# Fitting a minibinder to a helical face of a RapZ domain protein

A protein surface that mixes greasy and polar side chains poses an awkward problem. A binder has to cover the hydrocarbon, yet every charge or hydroxyl it covers along the way gives up contact with water. The site on this target, a RapZ C-terminal domain-containing protein from Corynebacterium, was such a surface: a helix bearing leucines and a phenylalanine among charged and polar residues, with a strand alongside.

The target sequence: MIELISCGHTVQDPPPADLVINCLNIPDPSPVVLDTPGTDPRVGEIIIEANPLVEDFLQSAYLTTRLMSQLRDDVRVVFVCSAGFHRSVFAAEYVAAIFRQDCRDVAVVHRDLPEGA

The starting design, a minibinder of 92 residues: MDPFSEADVRRLVGELMRMLRELLAAAEAGDREAERRFDRAMEFSEGSMDLVQEYFADQLDEGDFGDWLAENEAEMARLKARHDRVRRRRRR

Folding the sequences together gives this model.
Amino acid sequence: MIELISCGHTVQDPPPADLVINCLNIPDPSPVVLDTPGTDPRVGEIIIEANPLVEDFLQSAYLTTRLMSQLRDDVRVVFVCSAGFHRSVFAAEYVAAIFRQDCRDVAVVHRDLPEGA
Amino acid sequence: MDPFSEADVRRLVGELMRMLRELLAAAEAGDREAERRFDRAMEFSEGSMDLVQEYFADQLDEGDFGDWLAENEAEMARLKARHDRVRRRRRR
């Protein structure tokens, strides 16, 4: 139904998608949190503090994804940053959390995170 | 799945416009990264609006919603024109 994939374009080309969310527009937290993956709440806190417009951006990504899901049976959304460890991971989890608050199942795949992250 | 509503459109457009206006203001003040971010944000916003137009095609000629949507599309075009002027002034 809805699949949310995070990836890093420097690791491997992003997979084909119905919607691409360019997370290179999001502040890079890596100077502060090198070893902490984007699934950790501290990463999102740093990103949002650096630029509060990130929340507007991700809300718009959620709404656009939801709208596309009303027009198509299956929707793949790819969130892209450089390494696929911080920004795109945070963004995918943020959007997934909004869908889950509405009791909607979404699949989340963090393509470039280590196992168990 | 709940149908996408006029209220959802108003929320989406509001978030897009806030983002575009703030990025444009920064670009006009000399921030070159904001200038590039505006390009990406505008591309995304145009795609989102295309989906809105597709989903609400039967409702765009009706009442205040269609007028409001058209007004916001015109505002997006004005923001894009302002950004083009910023880009032209900074060619070097």

The binder met the target with its N-terminal loop and its first two helices. Nothing here was measured: the structures were predicted, and each effect on binding was judged from how a model rated the interface. Each mutant was built from and compared with the parent sequence, meaning the best design up to that point.

1. M1L/L12Y was expected to be a much weaker binder. In the parent sequence, M1 at the tip of the binder's loop lay against target Q70 and R104, while L12 in helix 1 rested on target S60 and L63. The mutant could not be placed reliably on the target, so there were no new contacts to interpret. A bulky tyrosine may have crowded the interface, but this pair alone could not show which substitution was responsible. Neither was kept.

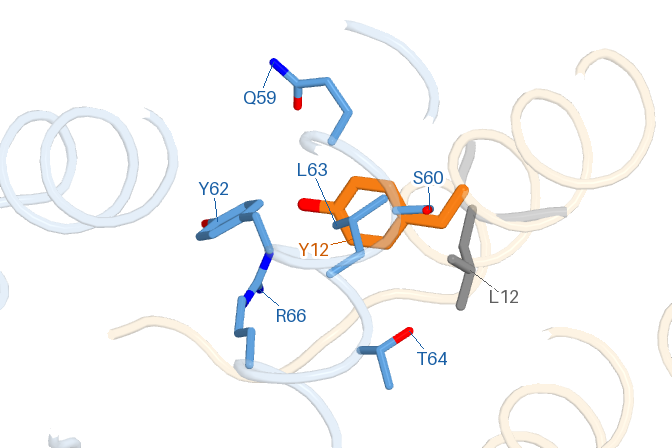
L12Y, with the mutant laid onto the earlier design's pose, showing the old side chain in gray, the new one in orange and target residues, including S60, L63 and T64, in blue. The close-ups each come from a single predicted structure, whose polar contacts are dashed; only those that persist from model to model count as bonds in the text.

2. M1Q/M19I was expected to be a stronger binder. Glutamine at position 1 only grazed target Q70 and R104, where methionine had made fuller contact. In helix 1, M19 had leaned on target F57, and isoleucine reached both F57 and D56. A branched, less flexible side chain may have suited that aromatic patch, although the substitutions were not tested separately. Both entered the parent sequence.

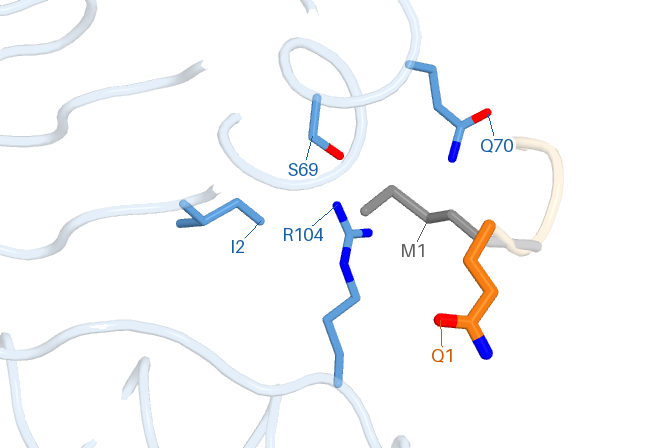
M1Q beside target S69, Q70 and R104.

3. F44R was expected to hurt binding badly. From helix 2, the binder's F44 had spanned target I21 on the strand and S60 and T64 on the helix. With arginine there, the prediction offered no trustworthy arrangement of the two proteins. The likely reason was that a ring suited to burial had given way to a charge with no acidic partner among those neighbors. F44 stayed.

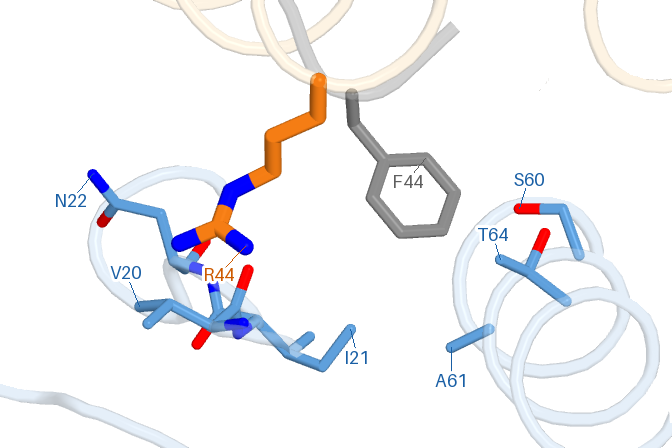
F44R laid onto the earlier design's pose, among target I21, S60, A61 and T64.

4. With D2Q/F4A, the design was expected to bind much more weakly. In the binder's loop, Q2 retained the backbone hydrogen bond to target Q70 and added one to R66. F4 had covered target L63, R66 and L67, whereas alanine offered only a backbone hydrogen bond to Q70. Hydrogen bonds from binder R11, E15 and R40 to the target also disappeared. Losing the ring's nonpolar cover was a plausible cause, though D2Q could have contributed. Both were discarded.

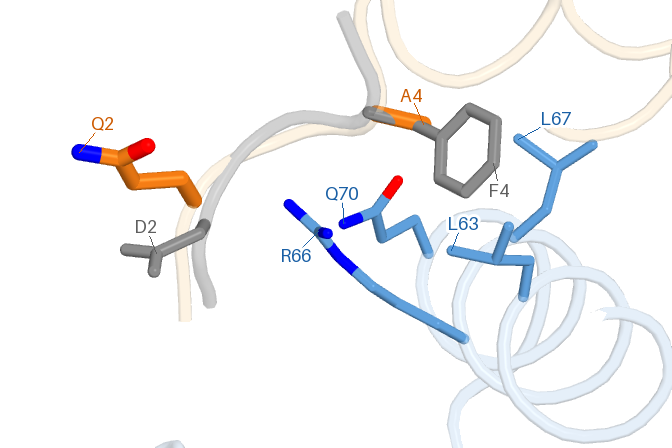
D2Q/F4A with target L63, R66, L67 and Q70.

5. R18H was expected to help binding. The arginine in helix 1 had formed a salt bridge with target D56. Histidine made a hydrogen bond to that residue instead and also touched target L53. Elsewhere, binder R37 gained a backbone hydrogen bond to target N25, while binder E15 now sat close to the like charge of target D56. The added contacts may have outweighed that repulsion and the lost salt bridge. H18 was carried forward.

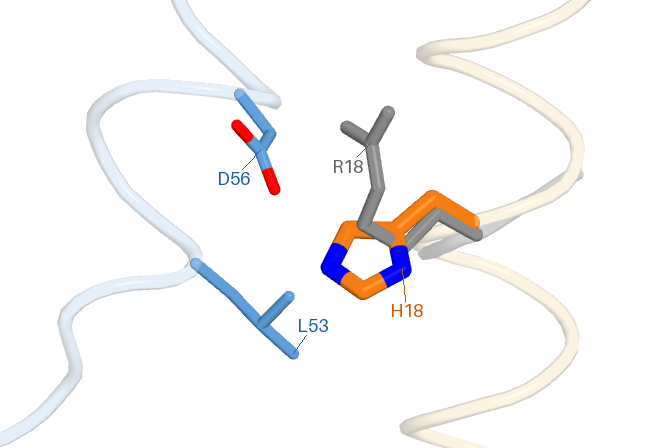
R18H next to target L53 and D56.

6. E15L gave what was expected to be a stronger binder. Glutamate in helix 1 had touched target D56 and Q59, bringing two negative charges together. Leucine kept both neighbors and extended to target S60, so it probably helped by covering the same surface without the repulsion. The predicted gain came even though binder L16 lost contact with target S60 and binder H18 lost its hydrogen bond to target D56. This mutant became the parent sequence.

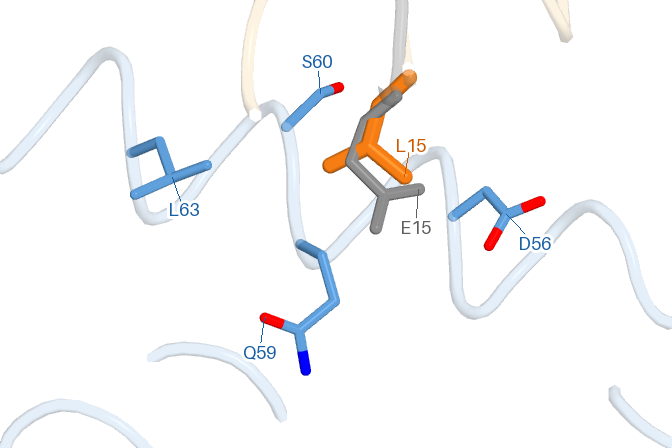
E15L facing target D56, Q59, S60 and L63.

7. L12Y, this time alone, was expected to weaken binding greatly. Leucine had sat against target S60 and L63, while tyrosine lay against L63 and T64 and hydrogen-bonded to T64. Binder P3 gained a backbone hydrogen bond to target R66, but binder R37 lost its own to target N25, and binder F44 lost contact with target A61. The larger ring seemed to disturb the surrounding fit, and it could have been enough to account for the first mutant's result. L12 was retained.

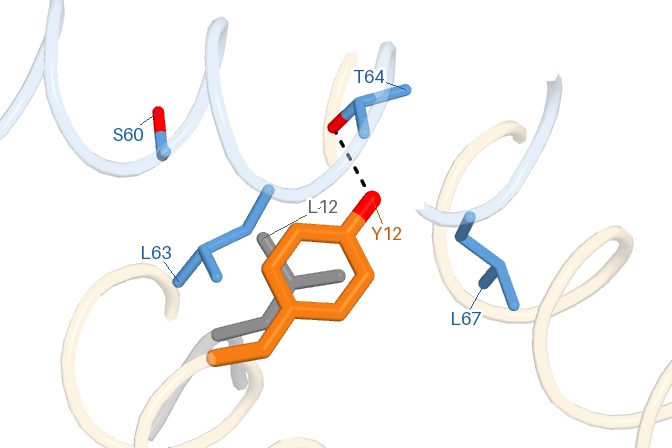
L12Y among target S60, L63, T64 and L67.

8. E54Y was expected to leave binding about the same. Glutamate and tyrosine at this helix 2 position both rested against target L71. Binder L51 gained contact with that leucine too, while binder F4 and Y55 lost hydrogen bonds to target Q70. These changes may have offset each other, or simply mattered little. The parent sequence was unchanged.

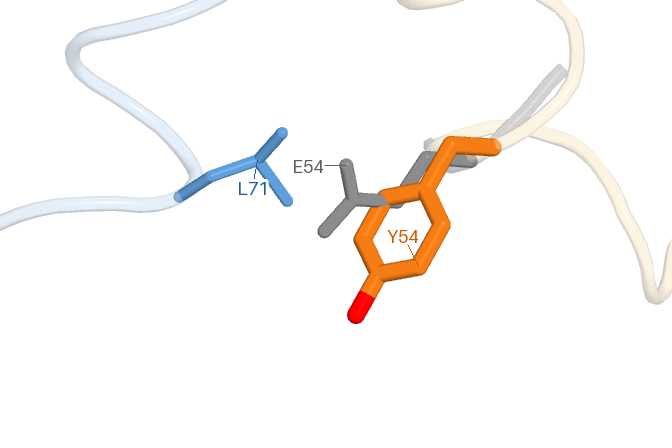
E54Y alongside target L71.

9. For L51A, the expected effect on binding was negligible. The leucine in helix 2 had touched target L67 and M68, and alanine reached only L67. Contact with M68 was apparently dispensable, a reminder that a hydrophobic residue can sit in an interface without contributing much. With no clear gain, the substitution was not adopted.

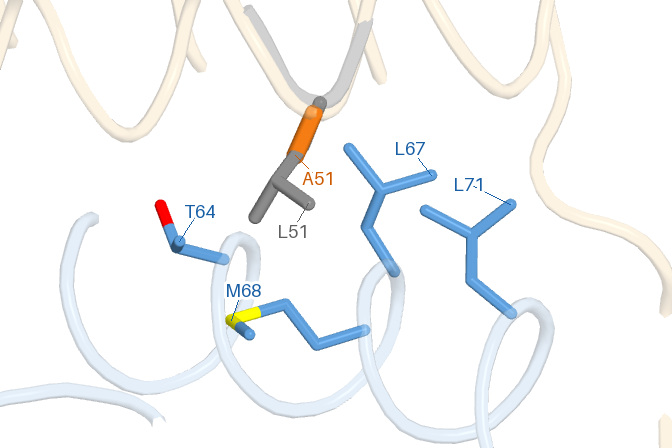
L51A near target T64, L67, M68 and L71.

10. E54F/V86A was expected to bind about as well as the parent sequence. Phenylalanine met target L71, as glutamate and tyrosine had, and position 86 in the binder's third helix had no consistent target contact before or after. Together with E54Y, this suggested that a ring at position 54 added little. Neither substitution was kept.

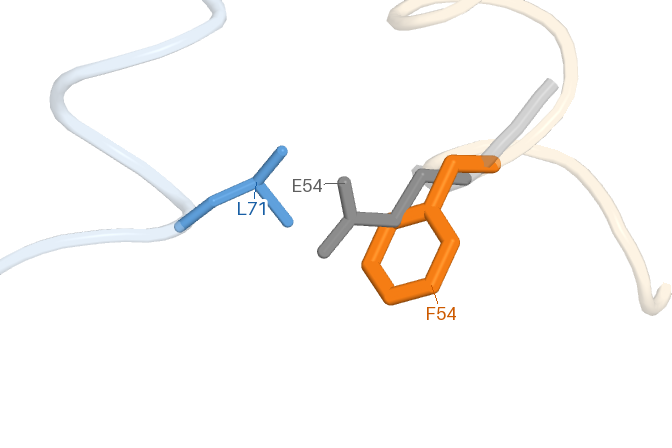
E54F beside target L71.

11. S48I was expected to hurt binding. The serine in helix 2 had hydrogen-bonded to target T64, and isoleucine could only rest against it. Backbone hydrogen bonds from binder F4 to target Q70 and from binder R37 to target N25 were lost, as was the contact of binder R40 with target N22. The extra bulk may have nudged the binder aside while depriving the threonine hydroxyl of a partner. S48 remained.

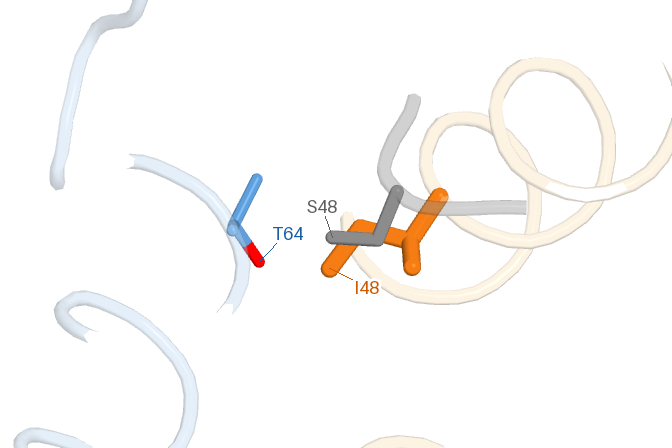
S48I opposite target T64.

12. R40S was expected to make little difference to binding. From helix 2, arginine had stretched across target N22, L24 and N25 and hydrogen-bonded to N25. Serine made just a hydrogen bond to N22, and binder R37 lost its backbone bond to target N25. This largely polar patch seemed to accept a short polar side chain as readily as a long one. The parent sequence kept R40.

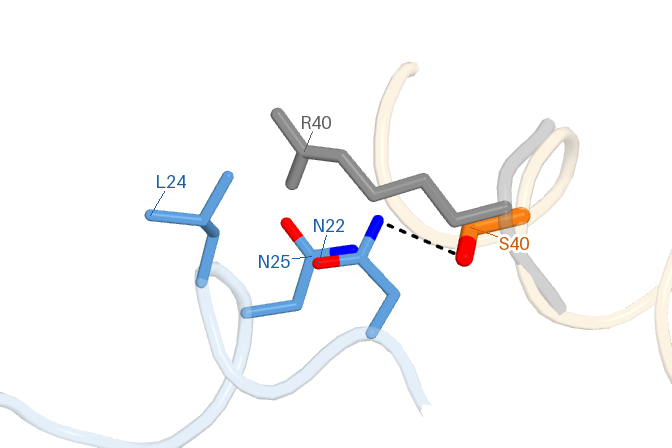
R40S with target N22, L24 and N25.

13. F4R was expected to produce a weaker binder. Phenylalanine had lain across target L63, R66 and L67, with a backbone hydrogen bond to Q70. Arginine found a salt bridge with target D102, but it left the leucines and put its positive charge beside R66. Binder S5, D8 and V9 gained contacts while D2, R37 and R40 lost some. The salt bridge probably could not repay the repulsion and the lost hydrophobic cover, and F4 stayed.

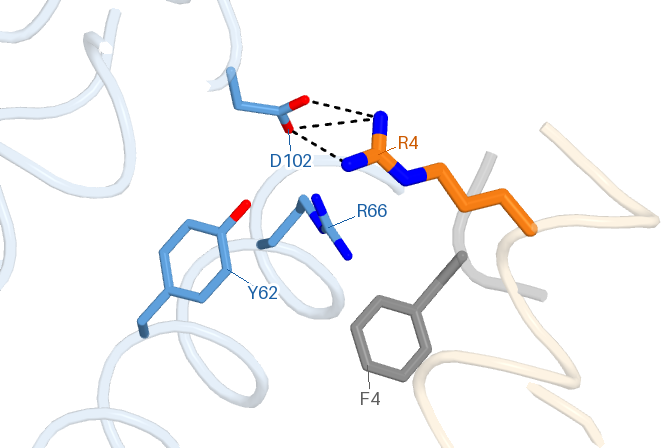
F4R, with the old binder laid onto the new pose, near target Y62, R66 and D102.

14. L15E/E54V was expected to be a far weaker binder. The binder shifted on the target: position 15 left target D56, Q59 and S60 and merely brushed L19, while position 54 left target L71 and found no lasting partner. Hydrogen bonds from binder F4, R37 and R40 were lost as well. Restoring a negative charge near target D56 was a reasonable suspect, given the sixth mutant, but valine's share was unknown. The pair was dropped.

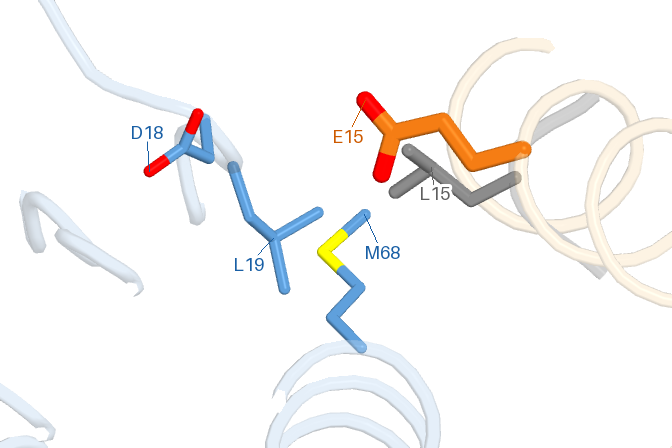
L15E, with the old binder laid onto the new pose, near target D18, L19 and M68.

15. R37Y was expected neither to help nor to hurt appreciably. Like arginine, tyrosine at this helix 2 position lay against target N25, although the backbone hydrogen bond to it was gone. That bond had also vanished in the neutral R40S mutant, so its loss alone was unlikely to explain the setbacks elsewhere. R37 was left in place.

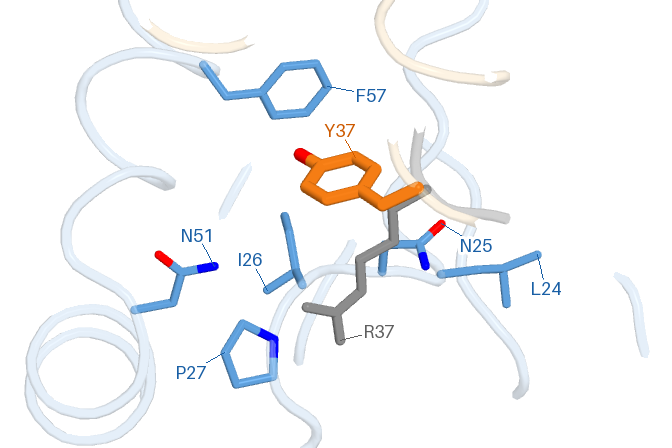
R37Y near target L24, N25, I26 and P27.

16. L12V left the expected binding essentially unchanged. Valine touched target S60 and L63 just as leucine had. Set beside L12Y, this suggested a space that could accept a smaller aliphatic side chain but was poorly suited to a large ring with a hydroxyl. The substitution was not taken up.

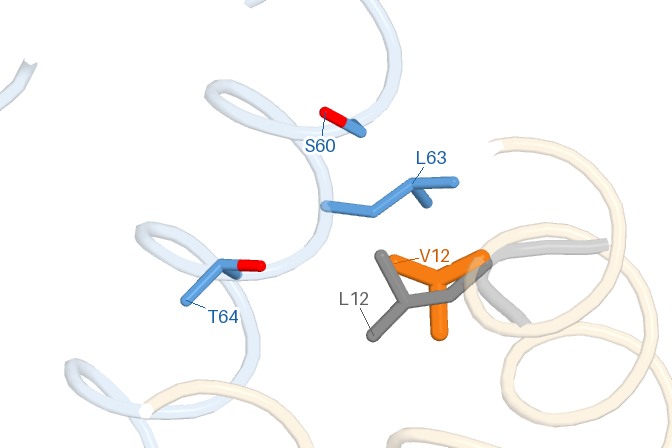
L12V against target S60, L63 and T64.

The best design overall was the sixth mutant, which carried M1Q/E15L/R18H/M19I relative to the start. It was expected to be a much stronger binder than the starting design, and its interface was predicted with confidence.

Its sequence: QDPFSEADVRRLVGLLMHILRELLAAAEAGDREAERRFDRAMEFSEGSMDLVQEYFADQLDEGDFGDWLAENEAEMARLKARHDRVRRRRRR

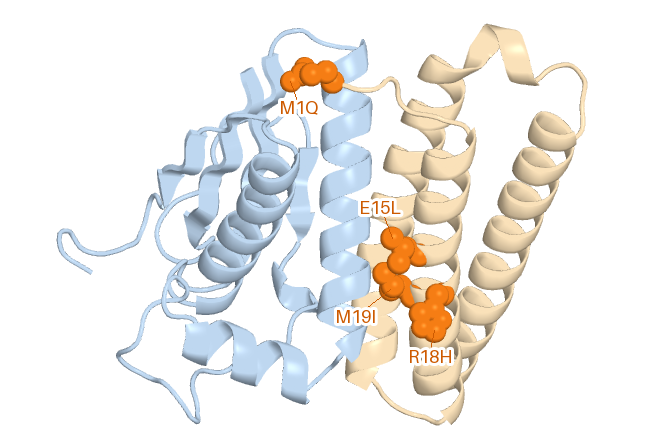
The whole final complex, with the target in pale blue, the binder in pale orange and the side chains of M1Q/E15L/R18H/M19I as orange spheres.

For this target, the predictions favored nonpolar side chains of suitable size along the target helix. The binder positions that appeared to carry the interface were F4 over target L63, R66 and L67, F44 between target I21 and the helix, leucine or valine at position 12, and leucine at position 15 beside target D56. Amid these, the small polar S48 was preferred to isoleucine opposite target T64. Histidine was favored over arginine at binder position 18, although it held no steady contact in the final complex. Binder I19 covered target F57, but any credit was shared with M1Q.

Binder positions 37, 40 and 51 tolerated the substitutions tried, and position 54 accepted aromatic rings, all without predicted gain. The predictions argued against arginine in place of F4 or F44, tyrosine at position 12, a negative charge at position 15, a bulky hydrophobe at position 48 and, less certainly, trimming F4 to alanine. They favored a binder that covered the target's hydrophobic patches, gave its threonine a hydrogen-bonding partner and kept like charges away from target D56 and R66.